# Nanobody substitutions at a helical surface of a bacterial anti-sigma factor antagonist

The binder, a 112-residue nanobody, covered a largely helical surface of a bacterial anti-sigma factor antagonist, where a hydrophobic patch was bordered by serines and basic side chains. No design was made or assayed; all structures and binding effects were computed.

Target sequence: MLNGDSIMEEKQINFTEKDINEVTVMCIKDERLDSRISHLYKQEFVKMKDAGIHDVVVDLSDVDFIDSSGLGSLLLGRRLFTADEGDLRIVGAHEKVSKMFEIAKLDRVFEFFDDLDSAVESFNEADV

Starting nanobody: EVQLVESGGGLVQAGGSLRLSCVASGITISSDIMAWYRQPPGNERDWVATIVDDFPTYADSVKGRFTVSRDNAKNTLYLQMNSLEPEDTATYYCWDLEGDIWGQGTLVTVSS

The two are predicted to dock like this:
């Protein structure tokens, strides 16, 4: 059995996760969402789908950089969740990151929110 | 050297189809953001379609008629254009974000 706390070869991602009113909120703590780690986030989204999760908010407040691989991981997550009539919605994208979504023409694909409460409530708005 | 070469343009009747190719050399396109743009005669260059990873996005004017795809083994980006209209007449350019490079373009003329 490998002792995982000292393995330098293990690629790691840093995020927190919480449930708010049956919406899963993933707060990405990695400063760079790029090719180095994007595949690990893809794996996390697959795990979420397999667990029956389909209403997801991704908080990008701590993310300073995203590239095509990072965008691809978010797109995979969204595809998985919309297949179960859910979605992957974005909160906290700063100017540099938001510009990357615009360059990729993804500003119309994702729903963006300024604050977490609005993003979470967007899934439950039909309960008014 | 990094180079994008478009091909497949030509003269086609309205309602017809063409497939454009963009062959990349000196760069691997498999995980890059790539796009098709077009420049109608005497007009500004317009966005047509973008592909991020395996996910395409289209301008409203071409949605449902054009399909972008890529063949990673051939390092080639494609644009399948169906139900062509005279308004689709333009020089079509391939663009690669990472290299920030354009191809030289391929002319598509759609006659009524």
């Amino acid at each position: 059995m490998l002792n995982g706390d000292s393995i330098m070869e293990e690629k790691q991602i840093n995020f927190t996760e919480k449930d708010i009113n049956e919406v899963t909120v993933m707060c990405i703590k990695d400063e760079r969402l790029d090719s180095r780690i994007s595949h690990l986030y893809k794996q996390e989204f697959v795990k979420m789908k397999d667990a029956g999760i389909h209403d997801v908010v991704v908080d990008l407040s701590d993310v300073d950089f995203i590239d095509s691989s990072g965008l691809g991981s978010l797109l995979l997550g969204r595809r998985l969740f919309t297949a179960d009539e859910g979605d992957l919605r974005i909160v906290g994208a700063h100017e540099k990151v938001s510009k990357m979504f615009e360059i990729a023409k993804l500003d119309r694909v994702f729903e963006f929110f300024d604050d977490l409460d609005s993003a979470v409530e967007s899934f439950n708005e039909a309960d008014v | 050297e990094v180079q994008l070469v478009e091909s497949g343009g030509g003269l086609v009747q309205a309602g017809g189809s063409l497939r454009l190719s963009c062959v990349a050399s000196g760069i691997t396109i498999s995980s890059d953001i790539m796009a098709w743009y077009r420049q109608p005669p005497g007009n500004e260059r317009d966005w047509v379609a973008t592909i991020v990873d395996d996910f395409p996005t289209y301008a409203d004017s071409v949605k449902g008629r054009f399909t972008v795809s890529r063949d990673n083994a051939k390092n080639t980006l494609y644009l399948q254009m169906n139900s062509l209209e005279p308004e689709d007449t333009a020089t079509y350019y391939c663009w690669d974000l990472e290299g920030d490079i354009w191809g030289q373009g391929t002319l598509v003329t759609v006659s009524s």

Residues were numbered sequentially along each chain, without an antibody numbering scheme. The target's patch included Leu71, Leu75, Met100, Ile103, Ala104 and Leu106, with Ser68, Lys42, Arg79, Lys105 and Arg108 around it. Every substitution was made in the binder, and each trial was compared with the reference, the best design up to that point.

Trial 1. The combination p.Asp32Ser, p.Ile33Phe, p.Phe55Trp and p.Leu97Ile was a predicted loss for binding. In the starting design, Asp32 had grazed the target's Ser68 and Ile33 had rested against it, while Phe55 covered Leu75, Leu76 and Arg79, and Leu97 met Met100 and Ile103. The variant could not be placed reliably. Two enlarged side chains may have crowded the interface, but no single cause was isolated.

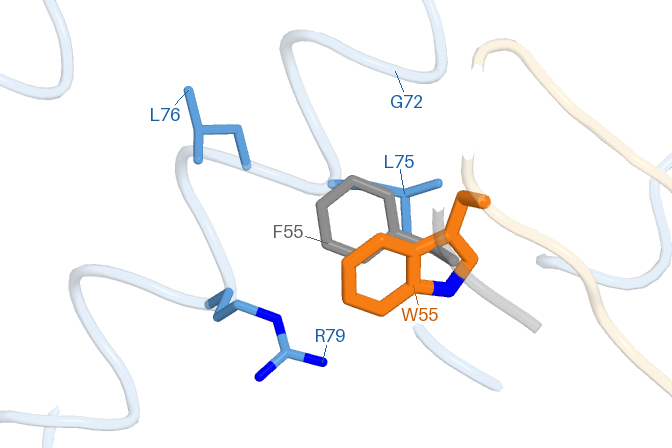
The binder's p.Phe55Trp near target Leu75, Leu76 and Arg79, with the old side chain gray, the new one orange and target residues blue. Each close-up shows one of several predicted models, with close polar atoms joined by dashes; the discussion ignores those that don't recur across predictions.

Trial 2. For p.Val52Ile, the prediction was greatly weakened binding relative to the reference. Val52, in CDR2, had sat among the target's Leu71, Leu75, Ala104 and Leu106. Isoleucine is similarly hydrophobic and only one carbon larger, yet no dependable complex was obtained. This suggested a site sensitive to side-chain shape.

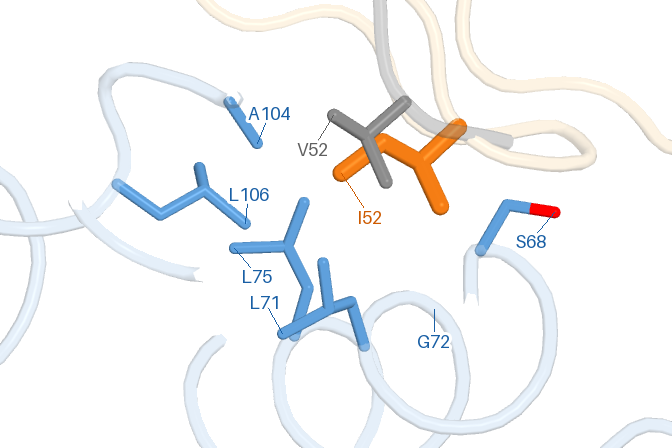
The binder's p.Val52Ile among target Leu71, Leu75, Ala104 and Leu106.

Trial 3. The set p.Ser31Ile, p.Asp53Asn, p.Phe55Asp and p.Thr57Ile was classified as strongly affinity-reducing in the model. Ser31 had lain at the edge of the target's Ser68 and Ser69, Asp53 had formed a salt bridge with Lys42, and Thr57 had touched Lys105. The variant's placement was uncertain. Neutralizing position 53 and replacing the ring over the target's leucines with a carboxylate were both plausible causes.

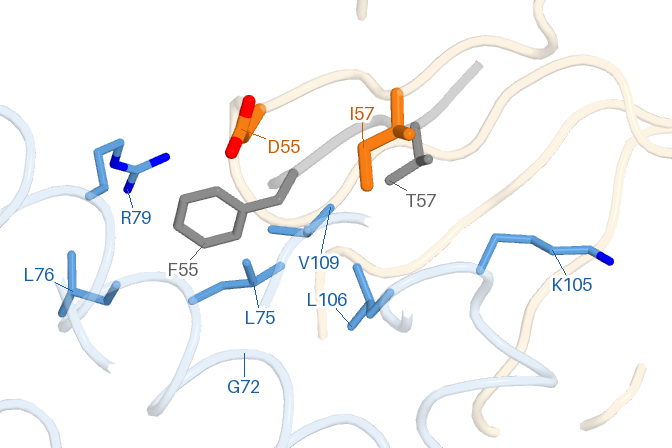
The binder's p.Phe55Asp and p.Thr57Ile near target Leu75, Arg79, Lys105 and Leu106.

Trial 4. Predicted binding deteriorated sharply after p.Asp32Pro, p.Thr50Ser, p.Phe55Pro and p.Thr57Pro. Thr50 had contacted the target's Ala104, Phe55 the Leu75 region and Thr57 Lys105, but no trustworthy arrangement emerged for the variant. Proline restricts the backbone and lacks an amide hydrogen, so three of them may have distorted CDR1 and CDR2.

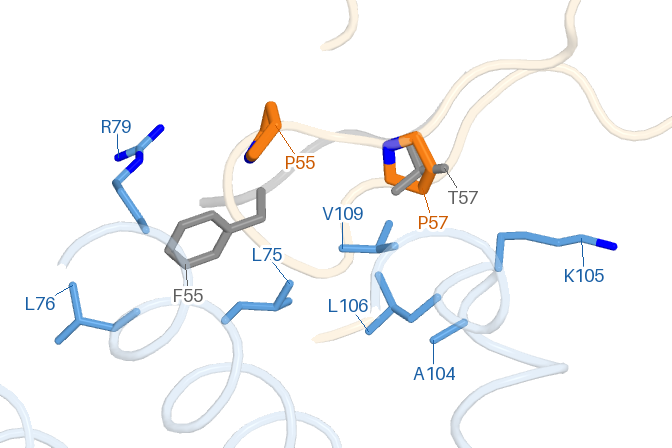
The binder's p.Phe55Pro and p.Thr57Pro, laid onto the earlier pose near target Leu75, Arg79 and Lys105.

Trial 5. The variant carrying p.Ser31Ala, p.Asp53Glu, p.Thr57Ile and p.Gly99Thr was expected to bind much more strongly than the reference. Where threonine had touched the target's Lys105, Ile57 lay against Leu106, Arg108 and Val109, a setting suited to a nonpolar side chain. Ala31 formed a backbone hydrogen bond to Ser68, Glu53 preserved the Lys42 salt bridge, and Thr99 made no persistent contact. Elsewhere, the binder's Ile33 replaced Val52 against Ala104, Trp47 reached Arg108, and Lys63 no longer lay near that like charge. Credit could not be apportioned, and all four substitutions entered the new reference.

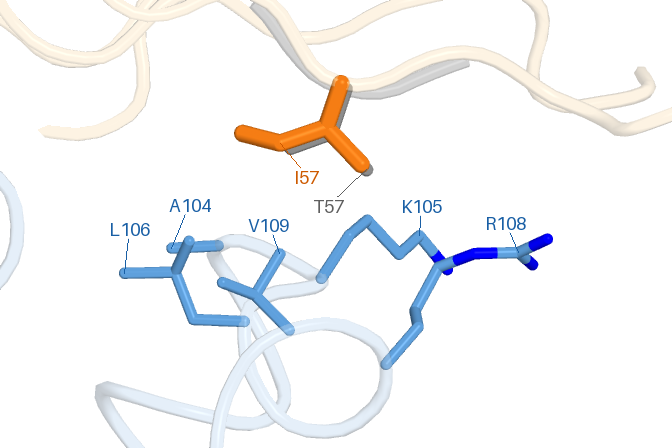
The binder's p.Thr57Ile near target Lys105, Leu106, Arg108 and Val109.

Trial 6. After p.Asp32Ser, p.Val52Asn, p.Ile57Phe and p.Trp95Phe, computed binding was greatly reduced. Val52 had contacted the target's Leu71 and Leu75, and Ile57 the area around Val109; Asp32 and Trp95 had been peripheral. The variant had no reliable binding geometry. A polar amide among leucines was one likely liability, and a rigid ring at position 57 another.

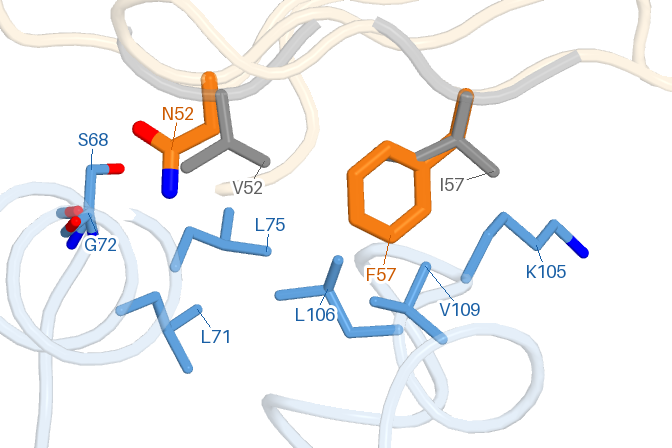
The binder's p.Ile57Phe and p.Val52Asn, laid onto the earlier pose near target Leu71, Leu75, Leu106 and Val109.

Trial 7. Together, p.Thr50His, p.Glu53Met, p.Asp54Gly and p.Leu97Tyr were a large predicted loss for binding. They removed the acid paired with the target's Lys42 and another near Arg79, and put rings where Thr50 had met Ala104 and Leu97 had met Met100 and Ile103. The complex could not be modelled with confidence. Lost charge complementarity may have contributed.

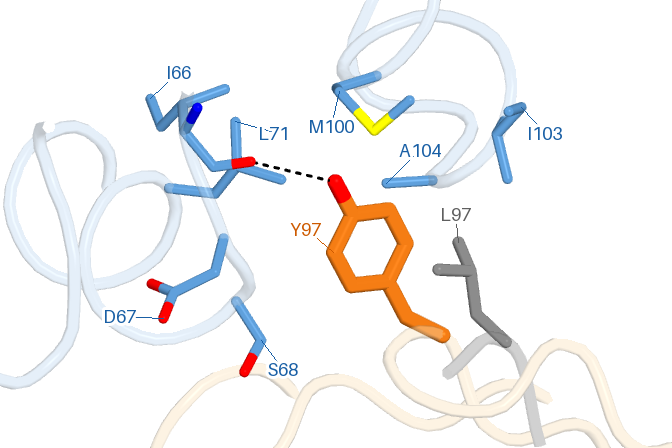
The binder's p.Leu97Tyr near target Met100, Ile103 and Ala104.

Trial 8. For p.Glu98Asn, the prediction was improved binding relative to the reference. Glu98, in CDR3, had held no steady contact, whereas Asn98 formed hydrogen bonds to both the backbone and side chain of the target's Ser68. The shorter, neutral amide can donate as well as accept hydrogen bonds, which probably suited this site beside the acidic Asp67. The binder's Ala31 lost its bond to Ser68, but Ile33 gained contact with Leu71, Val52 with Leu106 and Ile57 with Lys105. This variant became the reference.

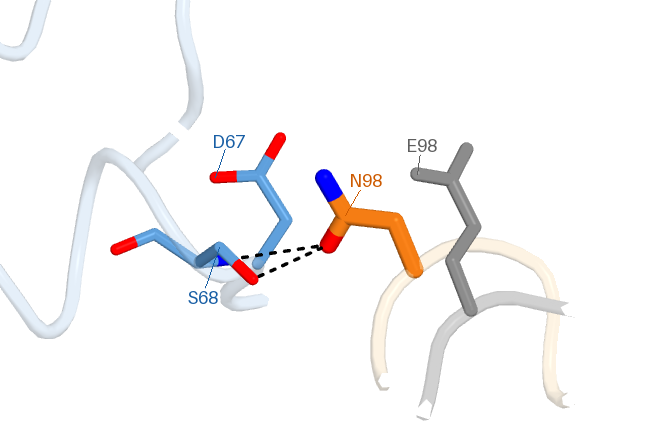
The binder's p.Glu98Asn beside target Asp67 and Ser68.

Trial 9. The substitution p.Asp54Glu was classified as affinity-reducing in the model. In the current reference, Asp54 formed a salt bridge with the target's Arg79. Glu54 kept the charge but made no lasting contact, and Ile57 lost touch with Lys105. The extra methylene apparently left the carboxylate poorly positioned.

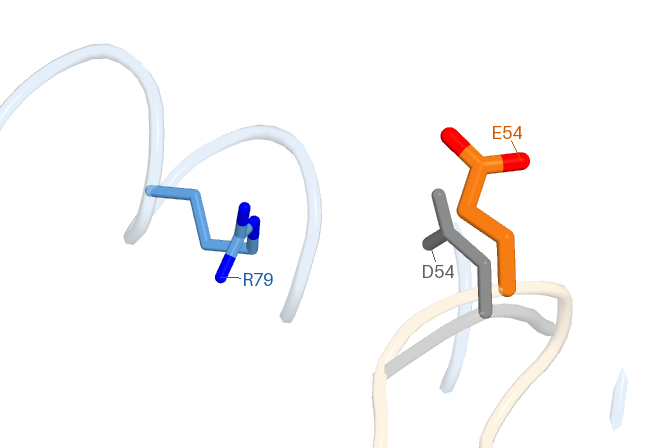
The binder's p.Asp54Glu near target Arg79.

Trial 10. Predicted binding remained comparable after p.Ile33Leu. Ile33, in CDR1, had contacted the target's Ser68, Leu71 and Ala104, with a backbone hydrogen bond to Ser68; Leu33 retained only Ala104. The Asp54 salt bridge was also lost. However, the binder's Ala31 bonded to Ser68, Val52 reached Leu71 and Phe55 reached Leu76, which may have compensated. Ile33 was kept.

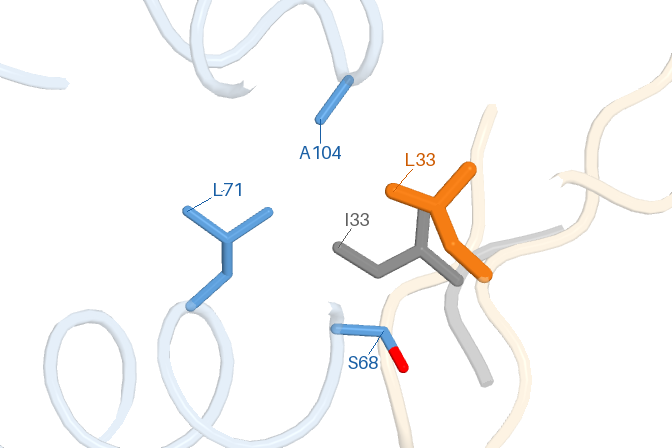
The binder's p.Ile33Leu near target Ser68, Leu71 and Ala104.

Trial 11. The variant with p.Asp32Arg, p.Asp54Tyr, p.Phe55Trp and p.Ile57Ala was expected to bind far more weakly than the reference. Asp54 and Phe55 had both engaged the target's Arg79, and Ile57 had covered Lys105, Leu106 and Val109. No credible placement was found. Removing two acids and adding an arginine probably suited this basic-edged surface poorly, although the changes in size could also have mattered.

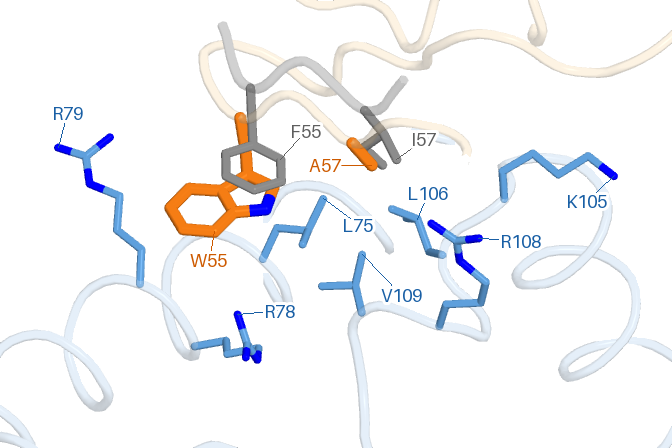
The binder's p.Phe55Trp and p.Ile57Ala near target Leu75, Arg79, Leu106 and Val109.

Trial 12. After p.Ile33Gly, p.Thr50Phe, p.Phe55Ser and p.Ile57Arg, computed binding fell steeply. The set removed hydrophobic side chains that had contacted the target's Leu71, Leu75 and Leu106, and enlarged position 50 beside Ala104. The variant's position was unresolved. Loss of nonpolar contact was a plausible explanation, as was repulsion of Arg57 by the target's Lys105 and Arg108.

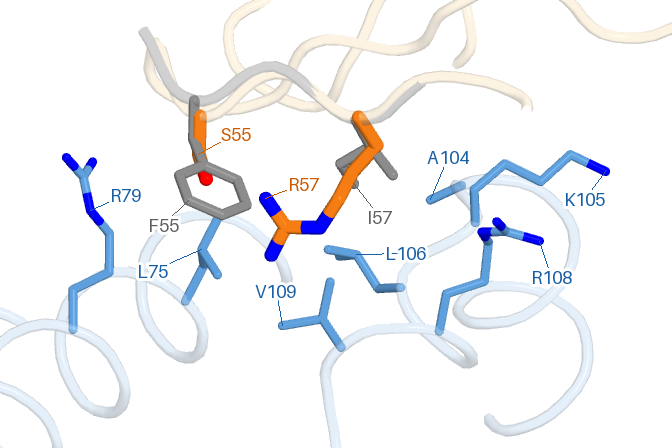
The binder's p.Ile57Arg and p.Phe55Ser, laid onto the earlier pose near target Leu75, Lys105 and Arg108.

Trial 13. The combination p.Ala31Ser, p.Asp32His, p.Ile57Thr and p.Asp100Asn was predicted to be binding-neutral. Thr57 contacted the target's Arg108 instead of Lys105, Leu106 and Val109, while the binder's Thr50 settled against Ala104 and Lys105. Ser31 took over the backbone bond to Ser68 from Ile33; His32 and Asn100 had no stable partners. Because positions 31 and 57 had reverted without evident cost, neither Ala31 nor Ile57 seemed indispensable to the gain in trial 5. The reference stood.

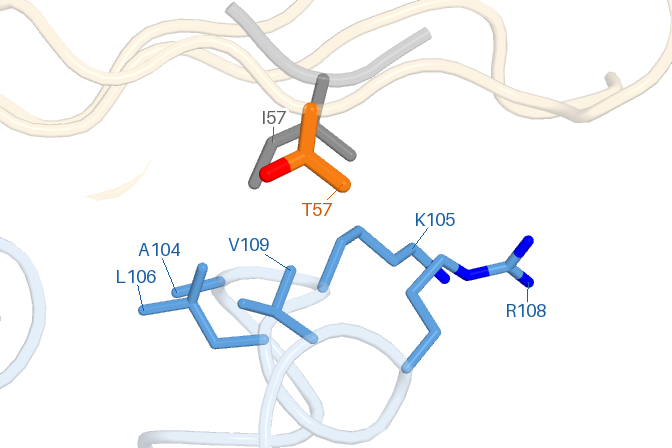
The binder's p.Ile57Thr near target Lys105, Leu106, Arg108 and Val109.

Trial 14. For p.Ala31Leu, p.Ile33Ser, p.Val52Trp and p.Asp54Glu, the prediction was greatly weakened binding. Valine had contacted the target's Leu75 and Leu106; Trp52 additionally spanned Ser68, Leu71, Gly72 and Ala104, hydrogen-bonding to the Ala104 backbone. Ser33, however, only brushed Ser68, Leu31 had no steady contact, and Glu54 again lacked the Arg79 salt bridge. These losses may have outweighed the broader coverage, or the tryptophan may itself have fitted poorly.

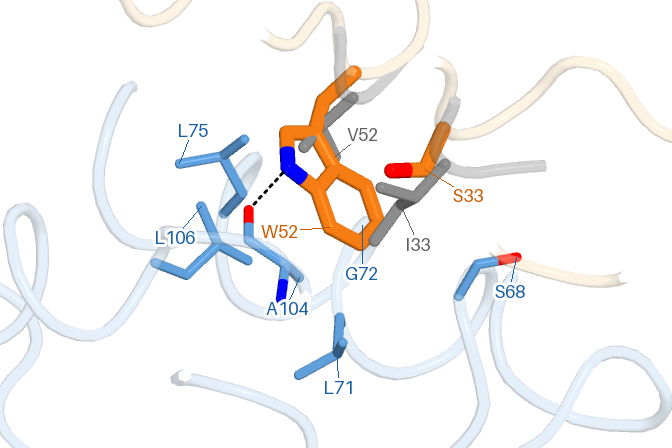
The binder's p.Val52Trp and p.Ile33Ser near target Ser68, Leu71, Leu75 and Ala104.

Trial 15. The substitution p.Leu97Phe was classified as affinity-neutral in the model. Phe97 kept leucine's contacts with the target's Met100, Ile103 and Ala104 and extended to Ser68 and Leu71. The backbone bond to Ser68 passed from the binder's Ile33 to Ala31. The added nonpolar contact brought no evident benefit, and Leu97 was retained.

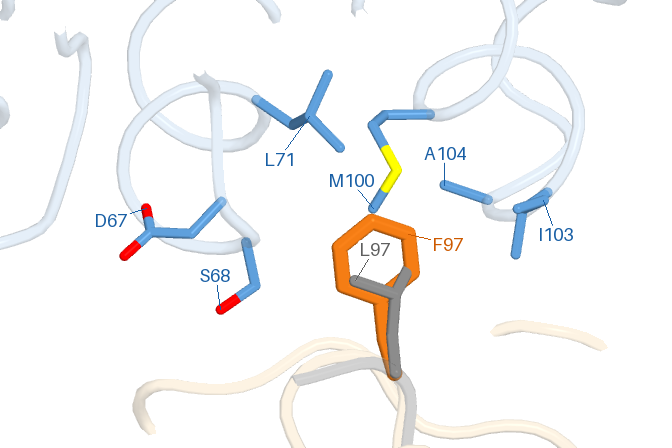
The binder's p.Leu97Phe near target Leu71, Met100, Ile103 and Ala104.

Trial 16. Predicted binding remained comparable after p.Leu97Asp. Unlike leucine, Asp97 only skimmed the target's Met100 and Ile103. The binder's Thr50 gained contact with Ala104 and Phe55 with Leu76, while Ile33 lost Leu71 and Val52 lost Leu106. These shifts did not clearly explain the tolerance, but together with trial 15 the result suggested that position 97 contributed little. The reference was unchanged.

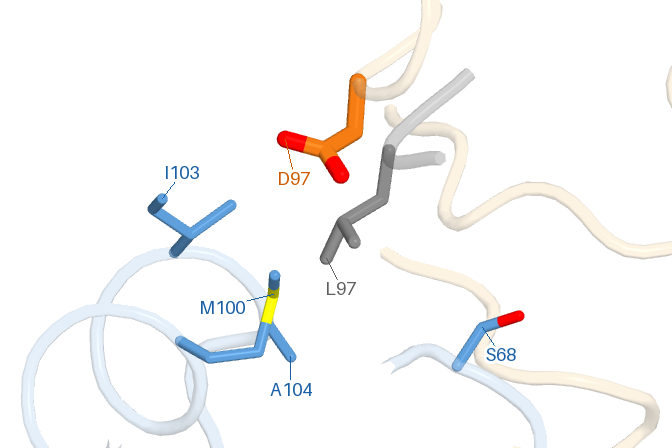
The binder's p.Leu97Asp near target Met100, Ile103 and Ala104.

The best design was that of trial 8, carrying p.Ser31Ala, p.Asp53Glu, p.Thr57Ile, p.Glu98Asn and p.Gly99Thr. Its interface was modelled confidently, and it was predicted to bind far better than the starting nanobody.

Final nanobody: EVQLVESGGGLVQAGGSLRLSCVASGITISADIMAWYRQPPGNERDWVATIVEDFPIYADSVKGRFTVSRDNAKNTLYLQMNSLEPEDTATYYCWDLNTDIWGQGTLVTVSS

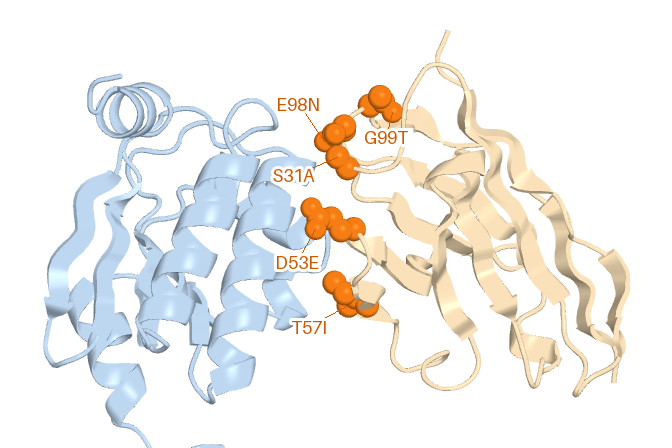
The final complex, with the target pale blue, the binder pale orange and side chains that differ from the start as orange spheres.

The predictions favored a hydrophobic center with polar and acidic groups at its edges. The binder's Ile33, Val52, Phe55 and Ile57 covered the target's Leu71, Leu75, Ala104, Leu106 and Val109. Valine was preferred to isoleucine at position 52, whereas position 33 accepted leucine and position 57 accepted threonine in combination. Every variant that replaced Phe55 fared worse, although none changed it alone. Position 97 tolerated both an aromatic and an acidic side chain.

At the edges, the models favored a short, neutral amide at position 98 for the target's Ser68, and acids facing its basic residues: Glu53 for Lys42, Asp54 for Arg79 and framework Asp60 for Arg108, which Trp47 also contacted. Aspartate was preferred to glutamate at position 54. The predictions argued against combinations that removed the CDR2 acids, put polar residues at positions 52 or 55, or introduced several prolines, and they gave no support to adding bulk merely to extend contact.